# Nanobody design against a Mycobacterium asiaticum GAF domain-containing protein

A leucine in a helix marks this site on the target, a GAF domain-containing protein from Mycobacterium asiaticum. All three binding loops (CDRs) of the starting nanobody touch it. Each effect on binding described here, like each structure, comes from a prediction model, with no laboratory test behind it.

Target sequence: MTDLPGVYRAPMRSRSDAVDSRGTLDRALLLGLCGFGQLVDKAGAVDRLERRVARFADVADGSFVWTRDPDGLYWLGRIAGPYFFDDDDDAVAVDLVHVRHCEWRSEPLLEPGVPAAVVATFRRGGRNFQQTHHPSVSQETQRIWDL

Starting nanobody: QVQLQESGGGLVQAGGSLRLSCAASGNISSIAVMGWYRQAPGKERELVASIWLTGFTKYADSVKGRFTISRDNAKNTVYLQMNSLKPEDTAVYYCAAVSKNTSYPRLSLPESYQYWGQGTQVTVSS

Backbone model:
Amino acid sequence: MTDLPGVYRAPMRSRSDAVDSRGTLDRALLLGLCGFGQLVDKAGAVDRLERRVARFADVADGSFVWTRDPDGLYWLGRIAGPYFFDDDDDAVAVDLVHVRHCEWRSEPLLEPGVPAAVVATFRRGGRNFQQTHHPSVSQETQRIWDL
Amino acid sequence: QVQLQESGGGLVQAGGSLRLSCAASGNISSIAVMGWYRQAPGKERELVASIWLTGFTKYADSVKGRFTISRDNAKNTVYLQMNSLKPEDTAVYYCAAVSKNTSYPRLSLPESYQYWGQGTQVTVSS
């Protein structure tokens, strides 16, 4: 029996309110990336960021990634390469610098077509890249990917 | 594979307004960025405005506050509303598009754009 890939959420929203979250997401979708930023919203958060980077770098190739755009549409992608730090001025401007290549489906999905566990994790909010651990989410995501 | 067709150019007096349209056809689901470039006689083609897949917009400093880019997804059409036009806005305006890909384009540079329209003339008389 082949293990199904893990499923992650990537909000791709900077912790800085000065950064336009549409710009972050659109860079990711244009260049085939997923990840997160380097800006922190409180002192002492740098060590937590370094640990998040390490865990992100260890995510298996082929893992699924969900993101939600500001219009409420969901995008499904699949991690397709190793971690790198992107120091391009355009990457820094949208705070998308801790990245991996990601193959995004060409069309977004409306919420009713998205696994309920994924919808729930985005409804809770937050800005962290996180695994979604619901028992059926990998199978549901794989079915959507294969469409 | 993607065809772009501009319309809406013309002659207008300084202070006036025009609305440019760019209709896209063909394999449009692959497009990630659409935008407008302009080229005045003797000058290089420059970015005017772009609109990205989820609605992020960018503008040249020279047009901020005067020009607005928008999109009608039902018609696969991008618009450039140009208000408070000045003689220095006189140029041929080109619609351009970039498809989704894994390459690392510098989208301020025209060579990063894969599809171009034939251009529409905008002339602003003083």
């Amino acid at each position: 029996m082949t293990d199904l890939p893990g499923v992650y959420r990537a909000p791709m929203r900077s912790r800085s309110d000065a950064v336009d979250s549409r710009g972050t997401l659109d860079r990711a979708l244009l260049l085939g990336l997923c990840g997160f930023g380097q800006l922190v919203d409180k002192a002492g958060a740098v060590d937590r960021l370094e640990r998040r980077v390490a865990r992100f770098a260890d995510v298996a190739d082929g893992s699924f990634v969900w993101t939600r755009d500001p219009d409420g549409l969901y995008w499904l992608g699949r991690i397709a390469g190793p971690y790198f730090f992107d120091d391009d001025d355009d990457a820094v401007a949208v705070d998308l610098v801790h990245v991996r290549h990601c193959e995004w489906r060409s069309e977004p999905l409306l919420e009713p077509g998205v696994p309920a566990a994924v919808v729930a994790t985005f409804r809770r909010g937050g800005r962290n890249f996180q695994q979604t651990h619901h028992p059926s989410v990998s199978q549901e995501t794989q079915r959507i990917w294969d469409l | 594979q993607v065809q772009l067709q501009e319309s809406g150019g013309g002659l207008v007096q300084a202070g006036g307004s025009l609305r440019l349209s760019c209709a896209a056809s063909g394999n449009i689901s692959s497009i990630a960025v659409m935008g407008w470039y302009r080229q005045a006689p003797g000058k290089e083609r420059e970015l005017v405005a772009s609109i990205w897949l989820t609605g992020f917009t960018k503008y040249a400093d020279s047009v901020k506050g005067r020009f607005t880019i928008s999109r009608d997804n039902a018609k696969n059409t991008v618009y450039l509303q140009m208000n408070s036009l000045k003689p220095e806005d006189t140029a041929v305006y080109y619609c351009a598009a970039v498809s989704k890909n894994t390459s690392y384009p510098r989208l301020s540079l025209p060579e990063s754009y894969q599809y171009w329209g034939q251009g529409t003339q905008v002339t602003v008389s003083s």

Numbering is sequential along each chain, with no antibody scheme, which makes the leucine target Leu30. Substitutions are always in the binder, and each variant is built on the template, the best design so far.

1. Carrying Ser29Leu in CDR1, the binder is predicted to bind worse than the template. The serine only grazes target loop residues Ser106 and Glu107, yet with leucine the model cannot place the binder reliably. Such light contacts do not explain the loss.

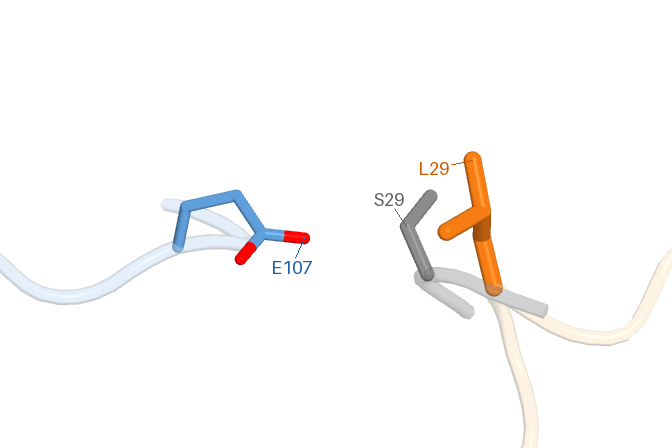
Ser29Leu beside target Glu107, with the old side chain in gray, the new one in orange and the target in blue. Here and below, any dashes link polar atoms that lie close in one sampled model; only those that persist from model to model count as bonds in the text.

2. Per the model, Trp52Lys in CDR2 with Lys100Ser in CDR3 sharply lowers affinity. In the template, the tryptophan rests on target Asp26 and Leu30, and the lysine hydrogen-bonds to the backbone of target Ser106. The variant has no dependable binding mode, and losing either contact could be responsible.

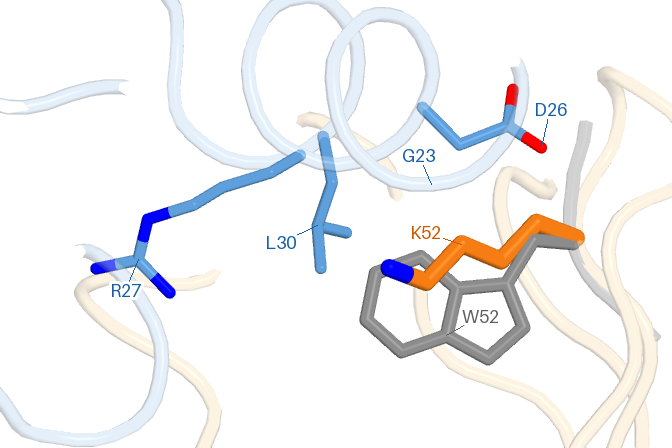
Trp52Lys overlaid on the template's pose, near target Gly23, Asp26, Arg27 and Leu30.

3. Grafting Lys100Glu and Tyr104His onto the template's CDR3 greatly loosens its predicted grip. Glutamate cannot donate the lysine's hydrogen bond to target Ser106, and histidine may be too short to copy the tyrosine, which bonds to target Asp86 and lies against Asp88. The variant's position is uncertain, so both explanations are inferences.

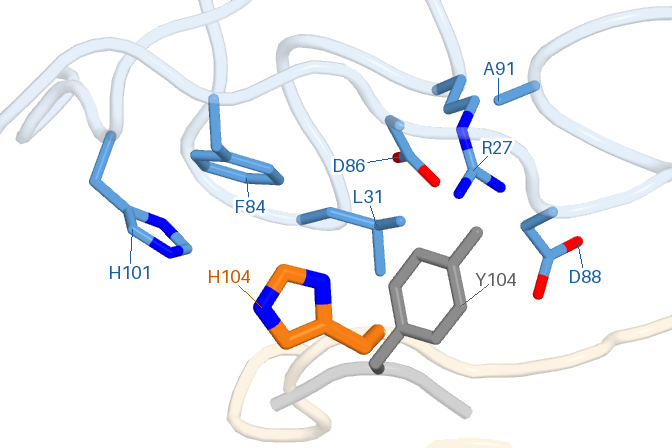
Tyr104His among target residues including Phe84, Asp86 and Asp88.

4. Modeling suggests that, with Ala32Asn in CDR1 and Trp52Phe in CDR2, the binder loses much of its affinity. Both original residues touch target Leu30, and the variant finds no clear seat. A polar amide beside that leucine and a smaller ring might each weaken the hydrophobic contact.

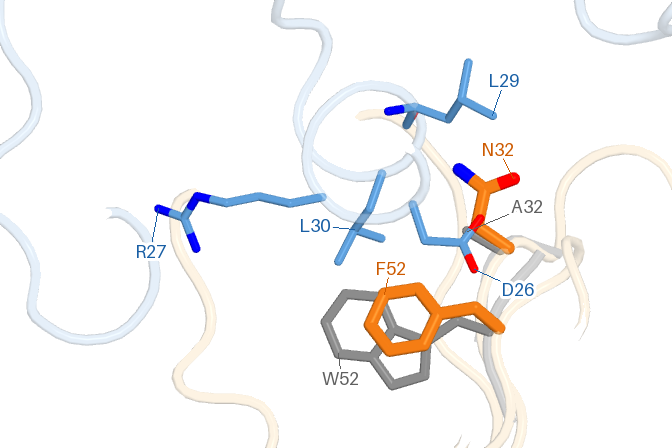
Ala32Asn and Trp52Phe overlaid on the template's pose, near target Asp26, Leu29 and Leu30.

5. Carrying Lys100Ile and Ser103Pro in CDR3, the binder is predicted to bind far better than the template. Position 100 trades its hydrogen bond to target Ser106 for packing against target Leu29 and Trp104, nonpolar partners that suit isoleucine. The proline brushes target Leu31, where the serine has no lasting contact, and may stiffen the loop. Among other shifts, binder Asn101 gains a backbone hydrogen bond with target Leu29, while binder Phe56 loses its packing on target Arg22 and its bond to Asp26. The credit cannot be divided, and both substitutions enter the template.

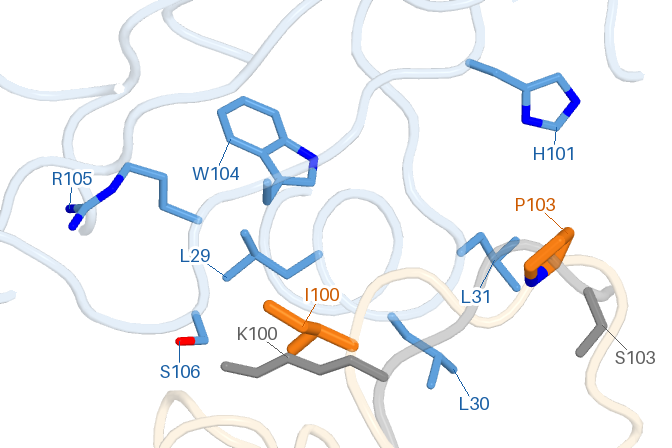
Lys100Ile and Ser103Pro with target Leu29, Leu30, Leu31, Trp104 and Ser106.

6. Per the model, Trp52Phe in CDR2 with Thr102Ile in CDR3 lowers affinity steeply. The tryptophan covers target Asp26 and Leu30, and the threonine's backbone hydrogen-bonds to that of Leu30. With both replaced, no convincing complex forms, and the result does not show which change is responsible.

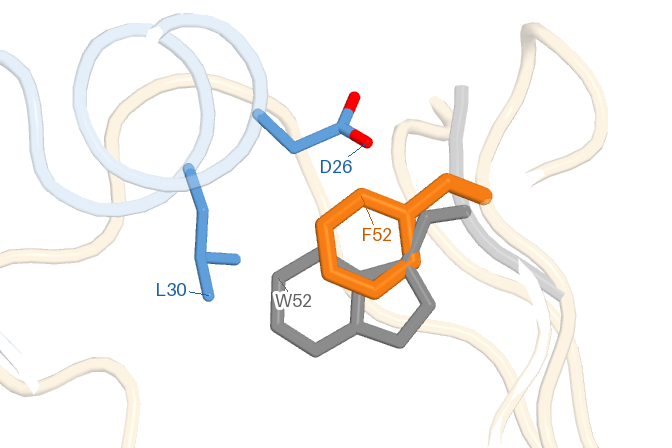
Trp52Phe superimposed on the template's pose, beside target Asp26 and Leu30.

7. Grafting Ser30Gly in CDR1 and Trp52Phe in CDR2 onto the template improves its predicted grip. Where the serine leans on target Ser106, glycine makes a backbone-to-backbone hydrogen bond, perhaps through its greater freedom to bend. Phenylalanine keeps the contact with target Asp26 but gives up Leu30, and binder Tyr104 picks up target Phe84. Both substitutions are carried forward. Trp52Phe also appears in variants 4 and 6, so it is acceptable in this company without being shown to help alone.

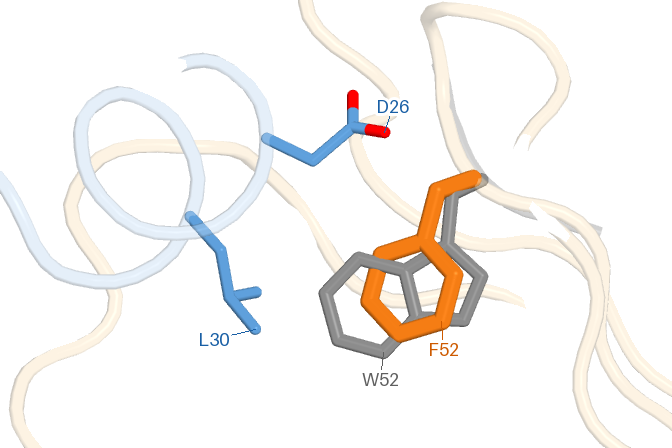
Trp52Phe beside target Asp26 and Leu30.

8. Modeling suggests that, with Ser29Leu on this template, the binder retains about the same affinity. The serine now hydrogen-bonds to target Glu107 and sits against it, whereas leucine only skims Ser106 and Glu107. That bond appears dispensable, and the contrast with variant 1 shows how an effect can depend on the surrounding sequence. The template keeps serine.

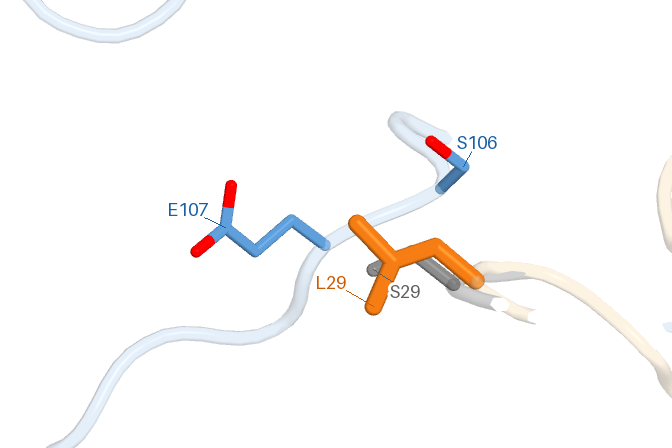
Ser29Leu next to target Ser106 and Glu107.

9. Carrying Thr102Val in CDR3, the binder is expected to bind far worse than the template. The threonine bonds to target Leu30 through its backbone, which valine could also do, yet the variant has no settled placement. Valine swaps a hydroxyl for a methyl and might disturb the loop's shape, but the contacts do not explain the drop.

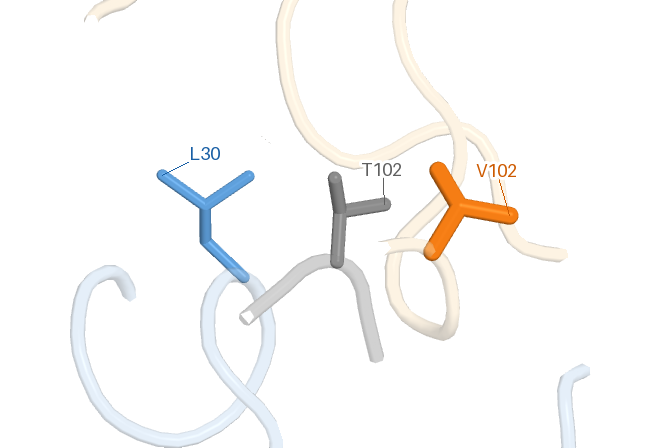
Thr102Val overlaid on the template's pose, beside target Leu30.

10. Per the model, Leu53Thr with Phe56Ile, both in CDR2, cuts affinity heavily. The leucine nestles against target Leu29 and Trp75, while the phenylalanine hardly reaches target Asp20 and Asp26. The variant cannot be positioned with confidence. A shorter, more polar threonine plausibly fills the hydrophobic patch poorly, though the isoleucine may contribute.

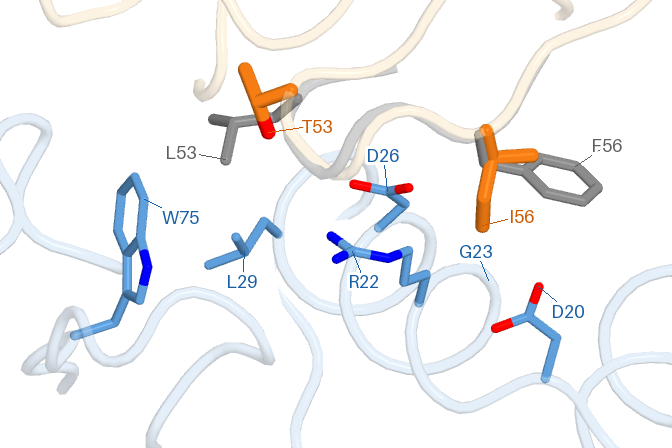
Leu53Thr and Phe56Ile on the template's pose, with target Asp20, Asp26, Leu29 and Trp75.

11. Grafting Asn101Gly onto the template's CDR3 severely loosens its modeled grip. The asparagine links two parts of the site: its backbone pairs with those of target Leu29 and Leu30 in the helix, while it lies on strand residues Glu103 and Trp104 and hydrogen-bonds to the latter's backbone. Glycine removes the side chain and adds flexibility, which may be why no reliable complex emerges.

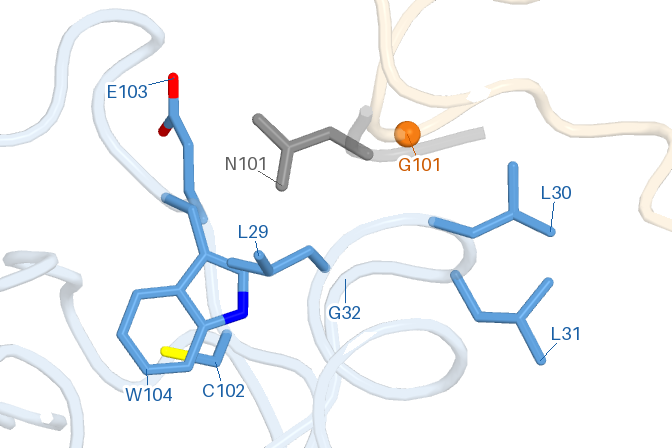
Asn101Gly on the template's pose, with target Leu29, Leu30, Glu103 and Trp104.

12. Modeling suggests that, with Thr54Asn and Phe56His in CDR2, the binder suffers a large loss of affinity. The threonine fits against target Arg22 and Asp26, bonding to both through its backbone and to Asp26 through its hydroxyl. The variant's binding mode is unresolved. Since the phenylalanine makes only glancing contact, losing the threonine is the likelier cause, but it is not tested alone.

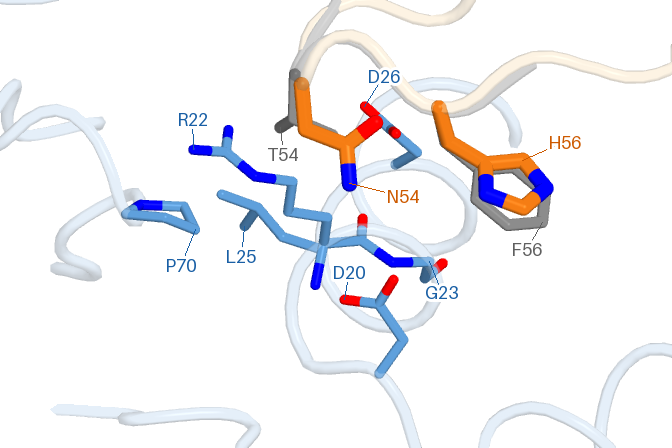
Thr54Asn and Phe56His on the template's pose, with target Asp20, Arg22, Leu25 and Asp26.

13. Carrying Gly30Phe in CDR1 and Asn101Ser in CDR3, the binder is predicted to bind far worse than the template. No trustworthy arrangement is found. A bulky ring may disrupt the glycine's backbone bond with target Ser106, and serine may be too short to reproduce the asparagine's bond to target Trp104.

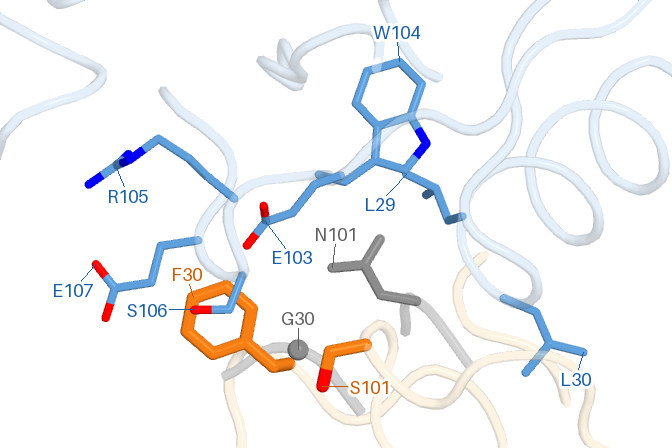
Gly30Phe and Asn101Ser on the template's pose, with target Leu29, Leu30, Trp104 and Ser106.

14. Per the model, Phe56Arg in CDR2 boosts affinity. The phenylalanine's faint contacts with target Asp20 and Asp26 give way to arginine packing along target Arg22 and Gly23. A long, flexible side chain seems to suit this polar end of the helix. The nearby aspartates may also favor its charge, although no salt bridge appears. The substitution joins the template.

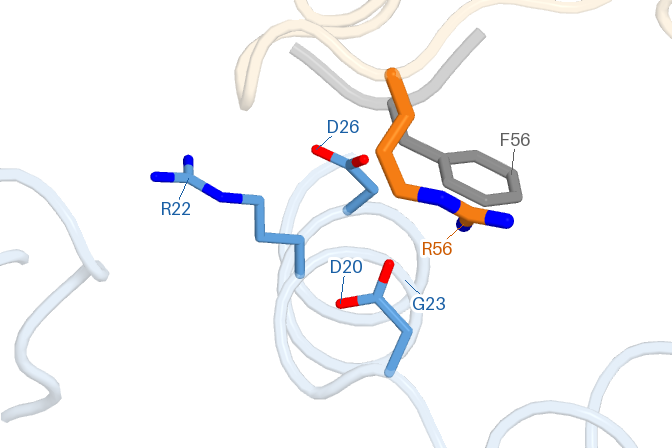
Phe56Arg with target Asp20, Arg22, Gly23 and Asp26.

15. Grafting Leu53Lys onto the template's CDR2 greatly weakens its predicted grip. The leucine sits against target Leu29 and Trp75, and with lysine the model settles on no clear complex. Burying a charge there is probably costly. Together with variant 10, this points to a need for a hydrophobic side chain.

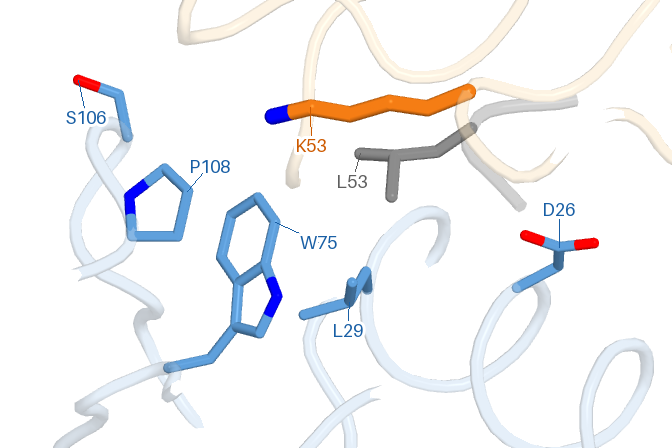
Leu53Lys overlaid on the template's pose, near target Asp26, Leu29 and Trp75.

16. Modeling suggests that, with Phe52Met in CDR2 and Asn101Gly in CDR3, the binder loses a great deal of affinity. The ring against target Asp26 and the amide bonded to target Trp104 are both gone, and placement becomes uncertain. Asn101Gly causes a large loss by itself in variant 11, so little can be concluded about methionine.

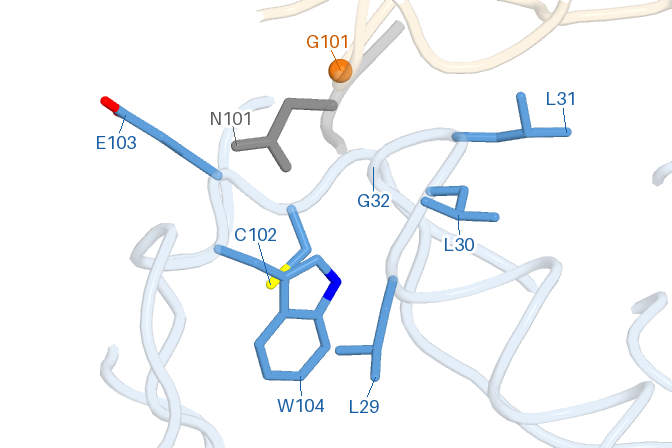
Asn101Gly with target Leu29, Leu30, Glu103 and Trp104.

17. Carrying Ser29Arg in CDR1 and Thr102Tyr in CDR3, the binder is expected to bind worse than the template. Arginine stays against target Glu107 and adds a salt bridge to it, but lacks the serine's current hydrogen bond to the backbone of target Ser106. Tyrosine preserves the backbone bond with target Leu30. Either substitution could carry the cost, and a new salt bridge does not guarantee a net gain.

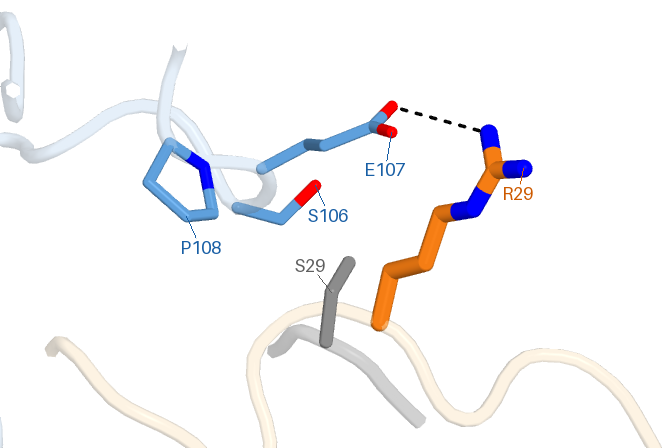
Ser29Arg beside target Ser106, Glu107 and Pro108.

18. Per the model, Asn101Thr with Thr102Gly in CDR3 strongly reduces affinity. The original pair holds the backbone of target Leu29 and Leu30, and the variant has no well-defined position. Threonine may miss the asparagine's bond to target Trp104, while glycine may leave the segment too mobile.

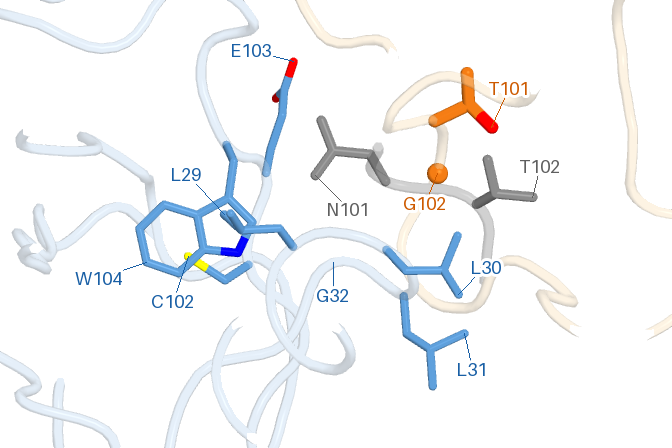
Asn101Thr and Thr102Gly on the template's pose, with target Leu29, Leu30, Glu103 and Trp104.

The best design overall is variant 14, which carries Ser30Gly, Trp52Phe, Phe56Arg, Lys100Ile and Ser103Pro. Its interface is modeled with confidence, and it is predicted to bind far better than the starting nanobody.

Final sequence: QVQLQESGGGLVQAGGSLRLSCAASGNISGIAVMGWYRQAPGKERELVASIFLTGRTKYADSVKGRFTISRDNAKNTVYLQMNSLKPEDTAVYYCAAVSINTPYPRLSLPESYQYWGQGTQVTVSS

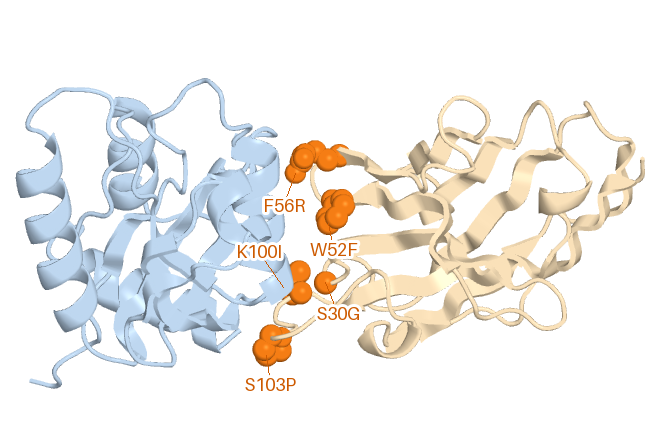
The whole final complex, with the target in pale blue, the binder in pale orange and side chains that differ from the start as orange spheres.

Against this target, the predictions favor a hydrophobic center surrounded by well-placed hydrogen bonds. Binder Ala32, Val33, Val98 and Pro105 cover target Leu30. Binder Leu53 and Ile100 flank target Leu29 and reach Trp75 and Trp104, respectively, so aliphatic side chains appear to suit both positions, although the gain from Ile100 is seen only together with Pro103. In CDR3, Asn101 and Thr102 pair with the helix backbone, and the asparagine also ties in the neighboring strand.

Around target Arg22 and Asp26, the favored binder has a small hydroxyl-bearing residue at 54, an aromatic ring at 52 and arginine at 56. Beside target Ser106 and Glu107, it has the small CDR1 residues Ser29 and Gly30, and no variant with larger ones improves the prediction. The clearest things to avoid are a charge such as lysine at binder position 53, loss of the Asn101 side chain, and even the conservative-looking exchange of Thr102 for valine.